Ranking antibody variants against a bacterial GFA family protein

An arginine on one strand of the target, a bacterial GFA family protein, sits among tyrosines and acidic side chains of the starting antibody Fv. All structures here, and every shift in binding, come from computation and have not been checked by experiment.

Target sequence: MADVLTGSCLCGGVRFELTEPPLSASYCHCTRCQKRTGTAASPQARIVPGSIRVTGDELVRAYEPPDGFPKAFCSACGSALWSINPDTGQIASIRMSLFDDDPGVRPSYRQFTAYAAEWEPIPDDGLPHYPERPPPQPG

Starting Fv: VH: QITLKESGPTLVKPTQTLTLTCTFSGFSLSTFLLKESWIRQPPGKALEWLASITHDDLKHYNPSLKSRLTVTKDTSKNQVVLTMTNMDPVDTATYYCARGNLYGDDYWGQGTLVTVSS VL: DIQMTQSPSSLSTSVGDRVTITCRASQDVYLVLAWYQQKPGKAPKLLIYDADELQSGVASRFSGSGSGTDFTFTISSLQPEDVATYFCQQRSDLPFTFGQGTKLEIK

Backbone model:
């Protein structure tokens, strides 16, 4: 009986369960995240590959940008869901707003700050800023 | 009832192009988690994943074979087509199509043996 | 490519025995490992996904465990219908590679 993290889109048609805690969380400031979420930055959680179970997949659609990871969303309500590894099809990161309860992880850095929205200053919260993608984490 | 069936030639000469069609029923490649995969198995040897194609037309290829492989789909016919160029006797194998999801390939066709011989 | 090494390559045992098959990945595949059963002349059948999750309709005597690079597949009490070759597959990175298989026979 592990505490299973759960979440859903706004309409509840797409649901997920995580069998492992997320690996990490961050804010993404890239323009794609801004446009697909309607926010100045998107808090996202990276998950353990193989730890997610999804229901309601008939409602999930993905947009494939010219470069980068495909972006999944609910076709019924428009909620942004997650990014997809284009090579493997694995779910890479989940919008933190989708969790039903506190996932227990907190954003620990801000990435793609070179593209941050000019109309909303980045808070002075002590988090490291990476202008682009941060370096890969060891092991 | 979910079914998949491979069709195409069973004998191919070296250097020719192999075209295999997977016809499926009981599901549609209209949902995000579903994909169609091609896997082969040489006689007495391990399975080798070749290619996949998803609902959103994302295509993935085994890097060692990528220059020889093309996968396409026709969702109106419930078909996926694999094309493999420049066939060689080492490509002799049973070729399977399979339906997969995020988790694994849960439904497979019966397979078709393709022999590459002069 | 991520190489998947299965052990043993073959196994002969008795009905009712516990069977253990291992699979080692050449690099971290997290939980993204599946186990398949293949009977002679038939296509593989998915038994276990994401290391330890039982596929719908699969008997509960089958189980899996492990993460990272070391994985184990277990049949708690061997039945006559379990005679088959068993394969692991990693799906963490392309190409999705299979183990060489473990041929299971009954004495």
């Amino acid at each position: 009986m592990a505490d299973v993290l759960t979440g859903s889109c706004l309409c509840g048609g797409v649901r997920f369960e995580l069998t492992e805690p997320p690996l990490s969380a961050s804010y993404c400031h890239c323009t794609r995240c801004q446009k697909r979420t309607g926010t100045a930055a998107s808090p996202q959680a990276r998950i353990v590959p193989g730890s997610i179970r999804v229901t309601g997949d008939e409602l999930v659609r993905a947009y494939e940008p010219p470069d980068g990871f495909p972006k999944a969303f609910c076709s019924a309500c428009g909620s942004a869901l997650w990014s997809i590894n284009p090579d493997t099809g694995q779910i890479a990161s989940i919008r933190m707003s989708l969790f039903d309860d506190d996932p227990g992880v907190r954003p620990s850095y801000r990435q793609f700050t070179a593209y941050a929205a000019e109309w909303e200053p980045i808070p002075d919260d002590g988090l490291p800023h990476y202008p682009e993608r941060p370096p890969p984490q060891p092991g | 009832q979910i079914t998949l069936k491979e069709s195409g030639p069973t004998l191919v000469k070296p250097t020719q192009t192999l075209t295999l069609t997977c016809t499926f029923s009981g599901f549609s490649l209209s949902t995000f988690l579903l994909k169609e995969s091609w896997i082969r198995q040489p006689p007495g040897k391990a399975l080798e994943w070749l290619a996949s194609i998803t609902h959103d037309d994302l295509k993935h290829y085994n890097p060692s074979l990528k220059s020889r492989l093309t996968v396409t789909k026709d969702t109106s016919k419930n078909q996926v087509v694999l094309t493999m160029t420049n066939m060689d006797p080492v490509d002799t194998a049973t070729y399977y199509c399979a339906r997969g999801n995020l988790y694994g390939d849960d439904y497979w066709g019966q397979g078709t043996l393709v022999t590459v011989s002069s | 490519d991520i190489q998947m090494t299965q052990s043993p390559s073959s196994l002969s045992t008795s009905v009712g025995d516990r069977v253990t098959i291992t699979c080692r990945a050449s690099q971290d595949v997290y939980l993204v490992l599946a186990w398949y059963q293949q009977k002679p002349g038939k296509a593989p059948k998915l038994l276990i996904y994401d290391a330890d999750e039982l596929q719908s309709g699969v008997a509960s005597r089958f189980s899996g465990s492990g993460s990272g690079t070391d994985f184990t597949f277990t049949i708690s009490s061997l039945q006559p219908e379990d005679v088959a070759t068993y394969f692991c597959q990693q799906r963490s990175d392309l190409p999705f590679t299979f183990g060489q298989g473990t041929k299971l026979e009954i004495k």

Antibody residues carry the label VH or VL and are numbered sequentially along each chain; unlabelled residues belong to the target. Each step compares a mutation with the parent sequence, meaning the best design so far.

1. VH His60→Phe scores far below the parent sequence. In CDR-H2, the histidine rests against target Pro86 and Asp87 and hydrogen-bonds to the Pro86 backbone. Phenylalanine keeps a ring but has no nitrogen for that bond. This may explain the drop, although the variant cannot be placed reliably on the target. Histidine stays.

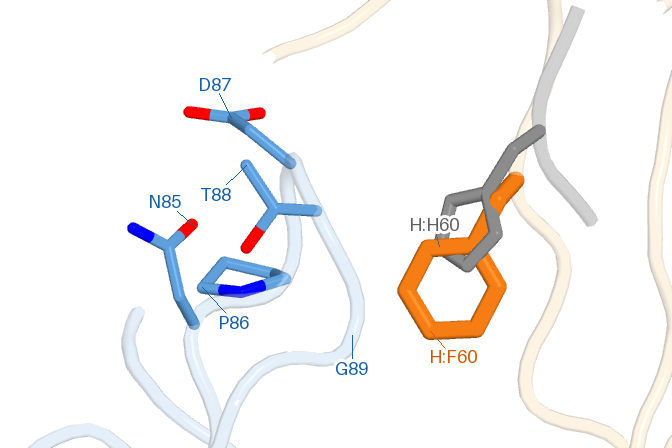
VH His60→Phe near target Pro86 and Asp87, with the old side chain gray, the new one orange and target residues blue. Dashes in these pictures mark polar contacts in a single prediction; the text follows the consensus of the predictions, so the two can differ.

2. VL Leu31→Phe also falls far below the parent and is dropped. This CDR-L1 leucine fits against Val48, Gly50 and Ser51, while its backbone hydrogen-bonds to that of Pro49. No dependable pose emerges with phenylalanine; a rigid ring is plausibly too bulky where the two backbones run so close.

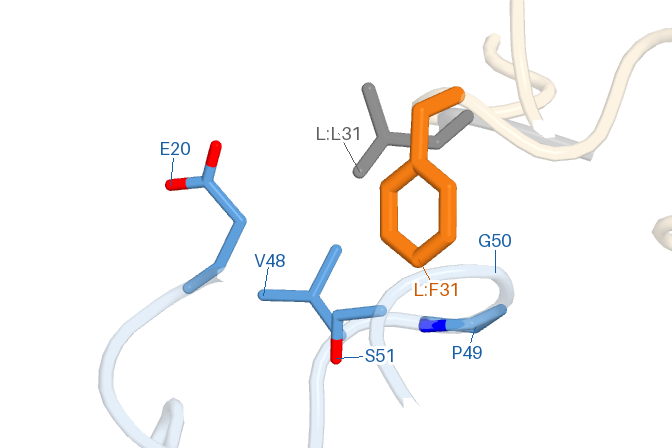
VL Leu31→Phe, laid onto the earlier pose, beside target Val48, Pro49, Gly50 and Ser51.

3. With VH Leu102→Gly, the design scores far below the parent, so leucine remains. It lies in CDR-H3, against Gln90. Glycine removes the side chain and lets the loop move more freely. Either could be costly, but the modelled complex is too uncertain to tell them apart.

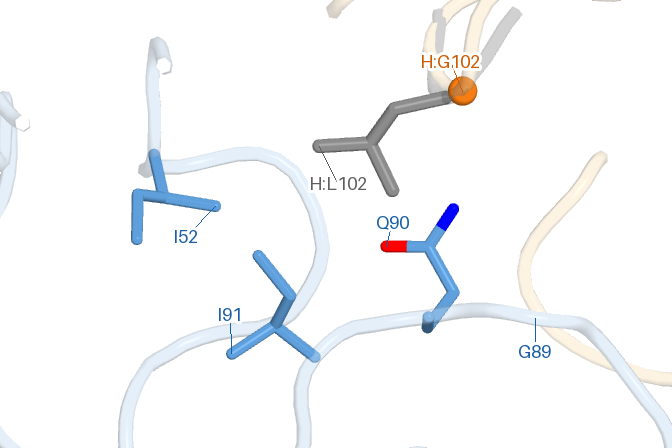
VH Leu102→Gly, laid onto the earlier pose, near target Gly89 and Gln90.

4. VH Tyr103→Trp lands far below the parent and is discarded. The CDR-H3 tyrosine leans on Arg53 and forms a hydrogen bond with the Val54 backbone. Tryptophan is larger and lacks the hydroxyl, so it may be unable to make both contacts. Its own position is unresolved.

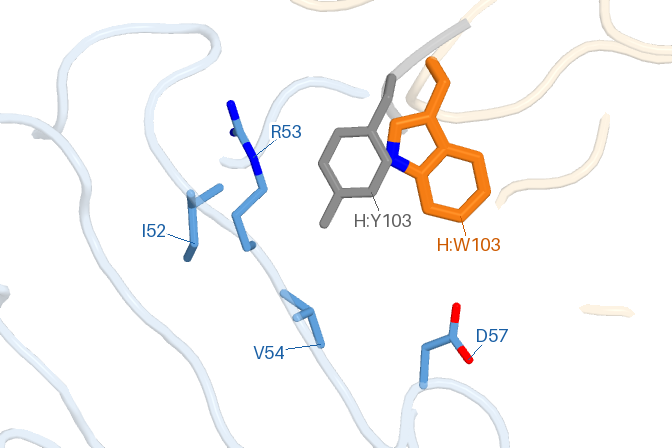
VH Tyr103→Trp with target Arg53, Val54 and Asp57.

5. VH His55→Trp scores below the parent and is not kept. This CDR-H2 histidine only grazes Arg61, leaving little contact to lose. The bulk of tryptophan may be the problem, though the variant has no trustworthy pose to show it.

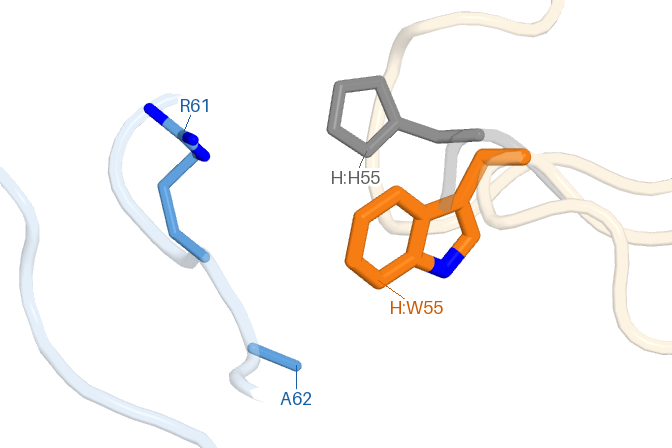
VH His55→Trp beside target Arg61 and Ala62.

6. VH Lys35→Arg scores above the parent and is carried forward. The CDR-H1 lysine merely brushes Thr88, whereas arginine hydrogen-bonds to the Asp87 backbone, probably helped by its longer reach and broad guanidinium group. Contacts shift elsewhere too: VH Leu33 meets Ile84, VH His55 gains a hydrogen bond to Glu64, and VH His60 gains one to Asp87. Meanwhile, VH Thr31 lets go of Asp57 and Glu58.

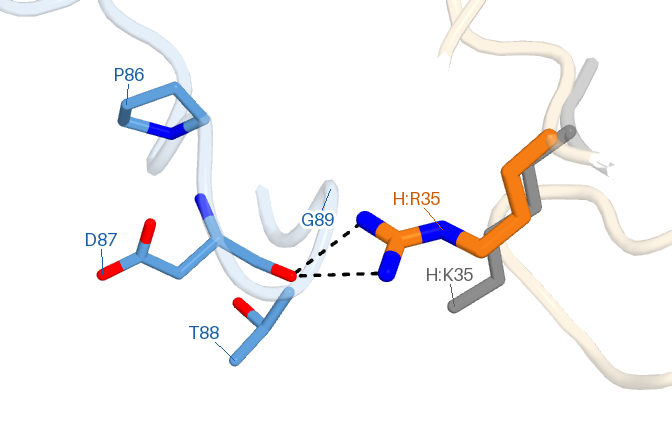
VH Lys35→Arg, with the old binder laid onto the new pose, near target Asp87 and Thr88.

7. VL Asp50→Asn lifts the design above the parent, which it replaces. In CDR-L2, the aspartate touches target Gly50 and forms a salt bridge with Arg53. Asparagine gives up Arg53 but stays against Gly50 and hydrogen-bonds to its backbone. VH Leu102 also gains a backbone hydrogen bond to Gln90. An amide can donate a hydrogen bond where a carboxylate cannot, which may suit this spot, and VL Glu53 still pairs with Arg53.

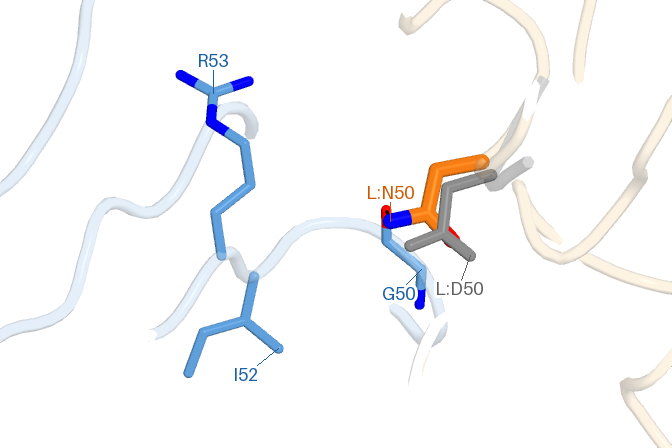
VL Asp50→Asn with target Gly50, Ile52 and Arg53.

8. VH Leu102→Gln scores above the parent and joins the sequence. The backbone bond to Gln90 persists, while the packing moves from Gln90 to Gly89. VL Asp52 gains a salt bridge with Arg53 and VH His55 settles against Glu64, but the hydrogen bonds from VH Tyr103 to Val54 and from VL Asn50 to Gly50 disappear. Taken with the glycine result, this suggests that the position needs a side chain, and that a long polar one suits it.

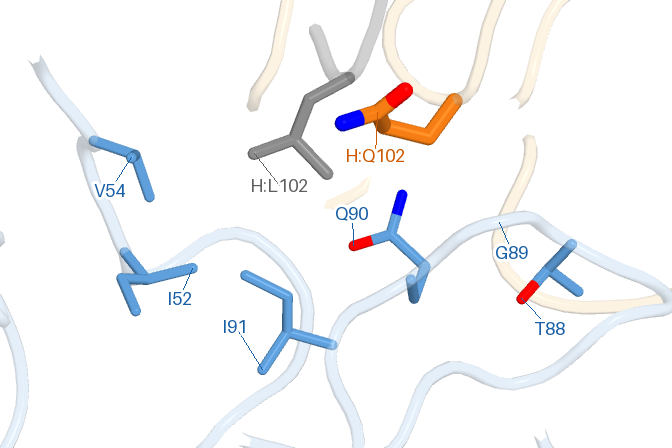
VH Leu102→Gln among target Thr88, Gly89 and Gln90.

9. VL Asp93→Glu scores about level with the parent, which stays unchanged. The CDR-L3 aspartate has no lasting contact with the target, and glutamate only just reaches Thr88. Extending the same charge by one carbon seems to matter little at the rim of the interface.

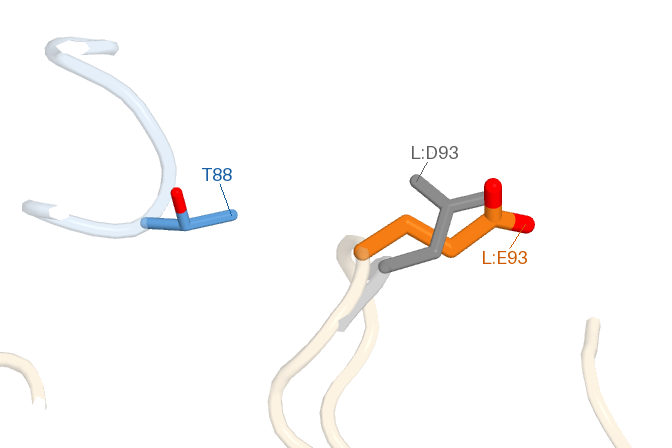
VL Asp93→Glu near target Thr88.

10. VL Leu94→Tyr drops the design far below the parent and is set aside. Leucine in CDR-L3 sits against Asp87. Tyrosine finds no stable partner, and nearby VL Phe96 loses its contact with Thr88. The larger ring appears to disturb how CDR-L3 meets this target loop.

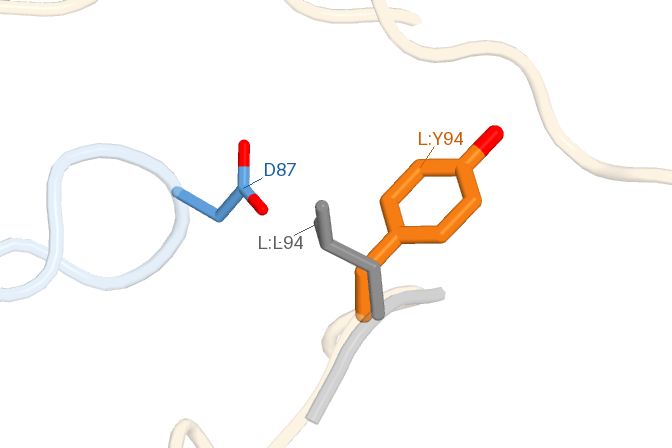
VL Leu94→Tyr beside target Asp87.

11. After VL Glu53→Asp, the design scores on a par with the parent, and glutamate is retained. Both CDR-L2 acids form a salt bridge with target Arg53. The shorter aspartate no longer lies along the arginine, while VL Asn50 regains its bond to the Gly50 backbone. These changes may roughly cancel.

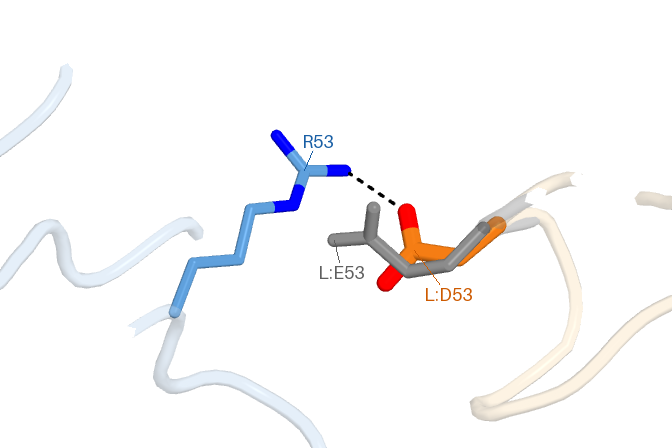
VL Glu53→Asp with target Arg53.

12. VL Leu94→Arg comes in below the parent, so leucine stays. Arginine keeps the packing against Asp87 and adds a salt bridge to it, but VH His60 loses its hydrogen bond to that same aspartate. The two antibody side chains may compete for one partner, so a new charge pair need not be a net gain.

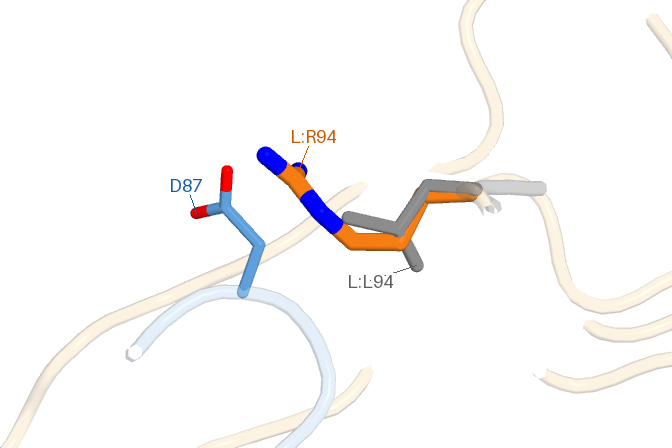
VL Leu94→Arg next to target Asp87.

13. The reversal VH Arg35→Lys scores below the parent. Lysine loses the hydrogen bond to the Asp87 backbone and only skims Asp87 and Thr88. Since both side chains are positive, reach and bonding geometry probably make the difference, in agreement with step 6. Arginine is kept.

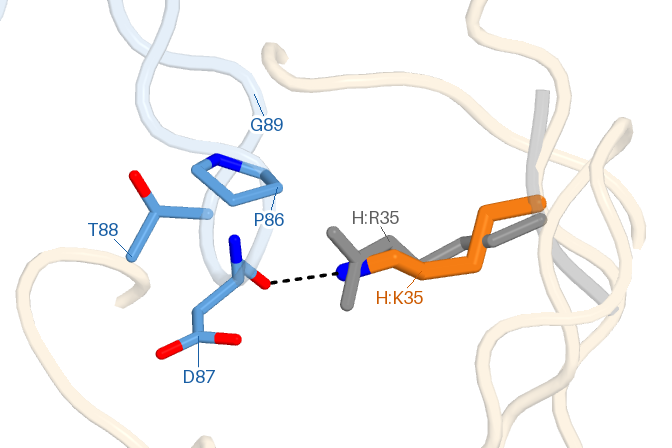
VH Arg35→Lys near target Asp87 and Thr88.

14. VL Tyr30→Asn scores far below the parent and is rejected. Both residues touch Val48 and Pro49 from CDR-L1, and VH Gln102 even gains packing against Gln90, so the contacts do not explain the drop. One possibility is that a broad aromatic ring covers this nonpolar patch better than a small amide.

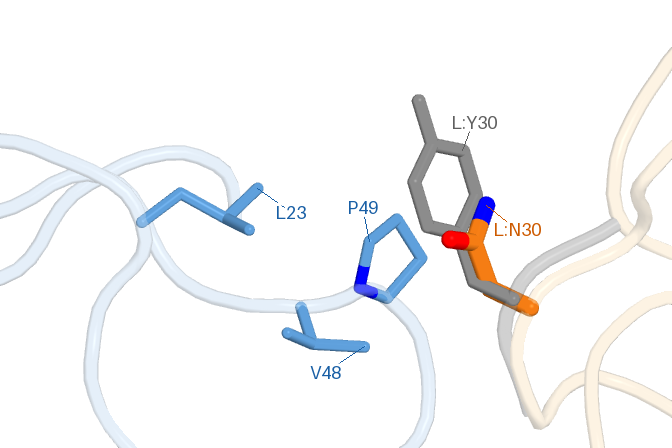
VL Tyr30→Asn with target Leu23, Val48 and Pro49.

15. VH His60→Leu puts the design far below the parent, and histidine remains. In this parent it both touches and hydrogen-bonds to Asp87. Leucine cannot supply that bond, and its complex is not modelled with confidence. As with phenylalanine, nonpolar bulk seems a poor substitute for a polar ring.

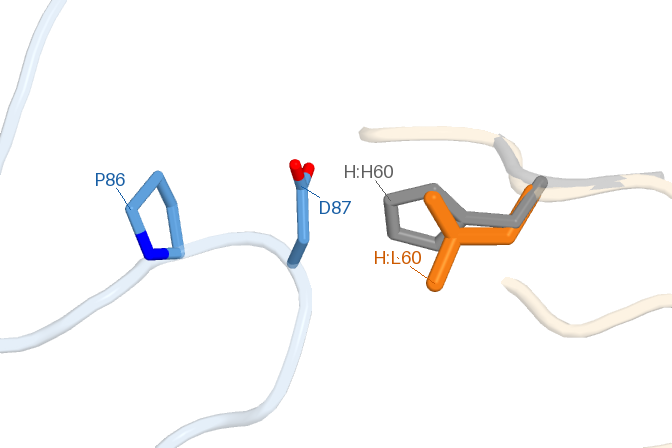
VH His60→Leu, laid onto the earlier pose, beside target Pro86 and Asp87.

16. VH His55→Asn scores below the parent and is not adopted. Histidine now rests on Glu64 and hydrogen-bonds to it, whereas asparagine holds no consistent contact. New packing of VH Phe32 on Val60 and VH Gln102 on Gln90 does not compensate. Asparagine may be too short, just as tryptophan may be too large in the earlier parent.

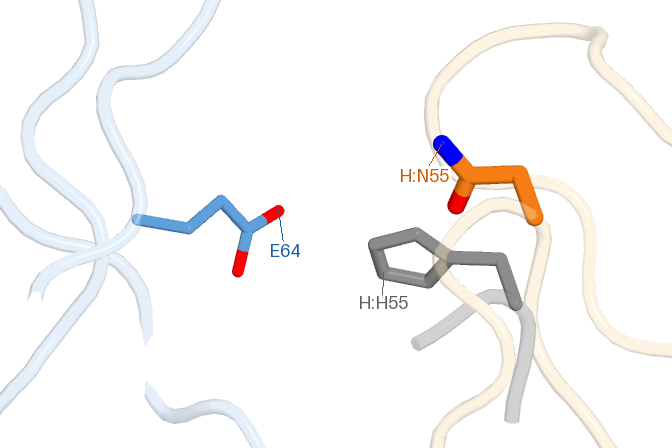
VH His55→Asn near target Glu64.

The best design combines VH Lys35→Arg, VL Asp50→Asn and VH Leu102→Gln. It scores far above the start, and its interface is predicted with moderate confidence.

Final Fv: VH: QITLKESGPTLVKPTQTLTLTCTFSGFSLSTFLLRESWIRQPPGKALEWLASITHDDLKHYNPSLKSRLTVTKDTSKNQVVLTMTNMDPVDTATYYCARGNQYGDDYWGQGTLVTVSS VL: DIQMTQSPSSLSTSVGDRVTITCRASQDVYLVLAWYQQKPGKAPKLLIYNADELQSGVASRFSGSGSGTDFTFTISSLQPEDVATYFCQQRSDLPFTFGQGTKLEIK

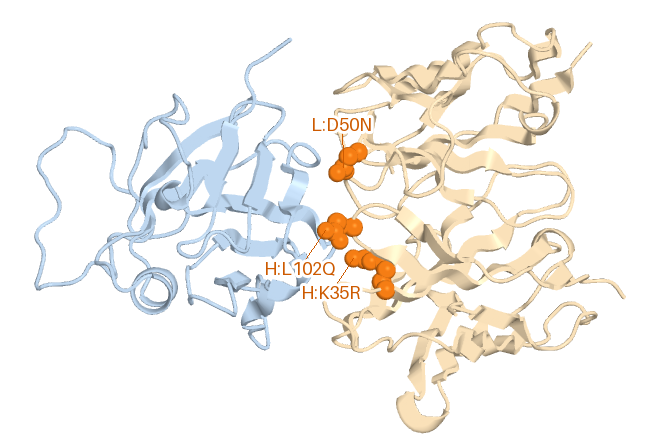
The whole final complex, with the target pale blue, the antibody pale orange and side chains that differ from the start as orange spheres.

At the target's Pro86 to Gln90 stretch, the predictions favor well-placed hydrogen bonds supported by snug packing. VH Arg35 reaches the Asp87 backbone, VH His60 bonds to Asp87, and VH Gln102 lies against Gly89, while VL Leu94 and VL Phe96 cover Asp87 and Thr88. At Glu64, they prefer the medium-sized polar ring of VH His55.

Along the target's Val48 to Ser51 loop, they favor aromatic VL Tyr30, aliphatic VL Leu31 and neutral VL Asn50. Target Arg53 pairs with acids at VL positions 52 and 53, and either acid serves at the latter. The predictions disfavor larger aromatic replacements at VL 31, VL 94, VH 55 and VH 103, nonpolar residues at VH 60, glycine at VH 102, and a small amide at VL 30 or VH 55. They also count against arginine at VL 94, whose salt bridge comes with the loss of an existing hydrogen bond.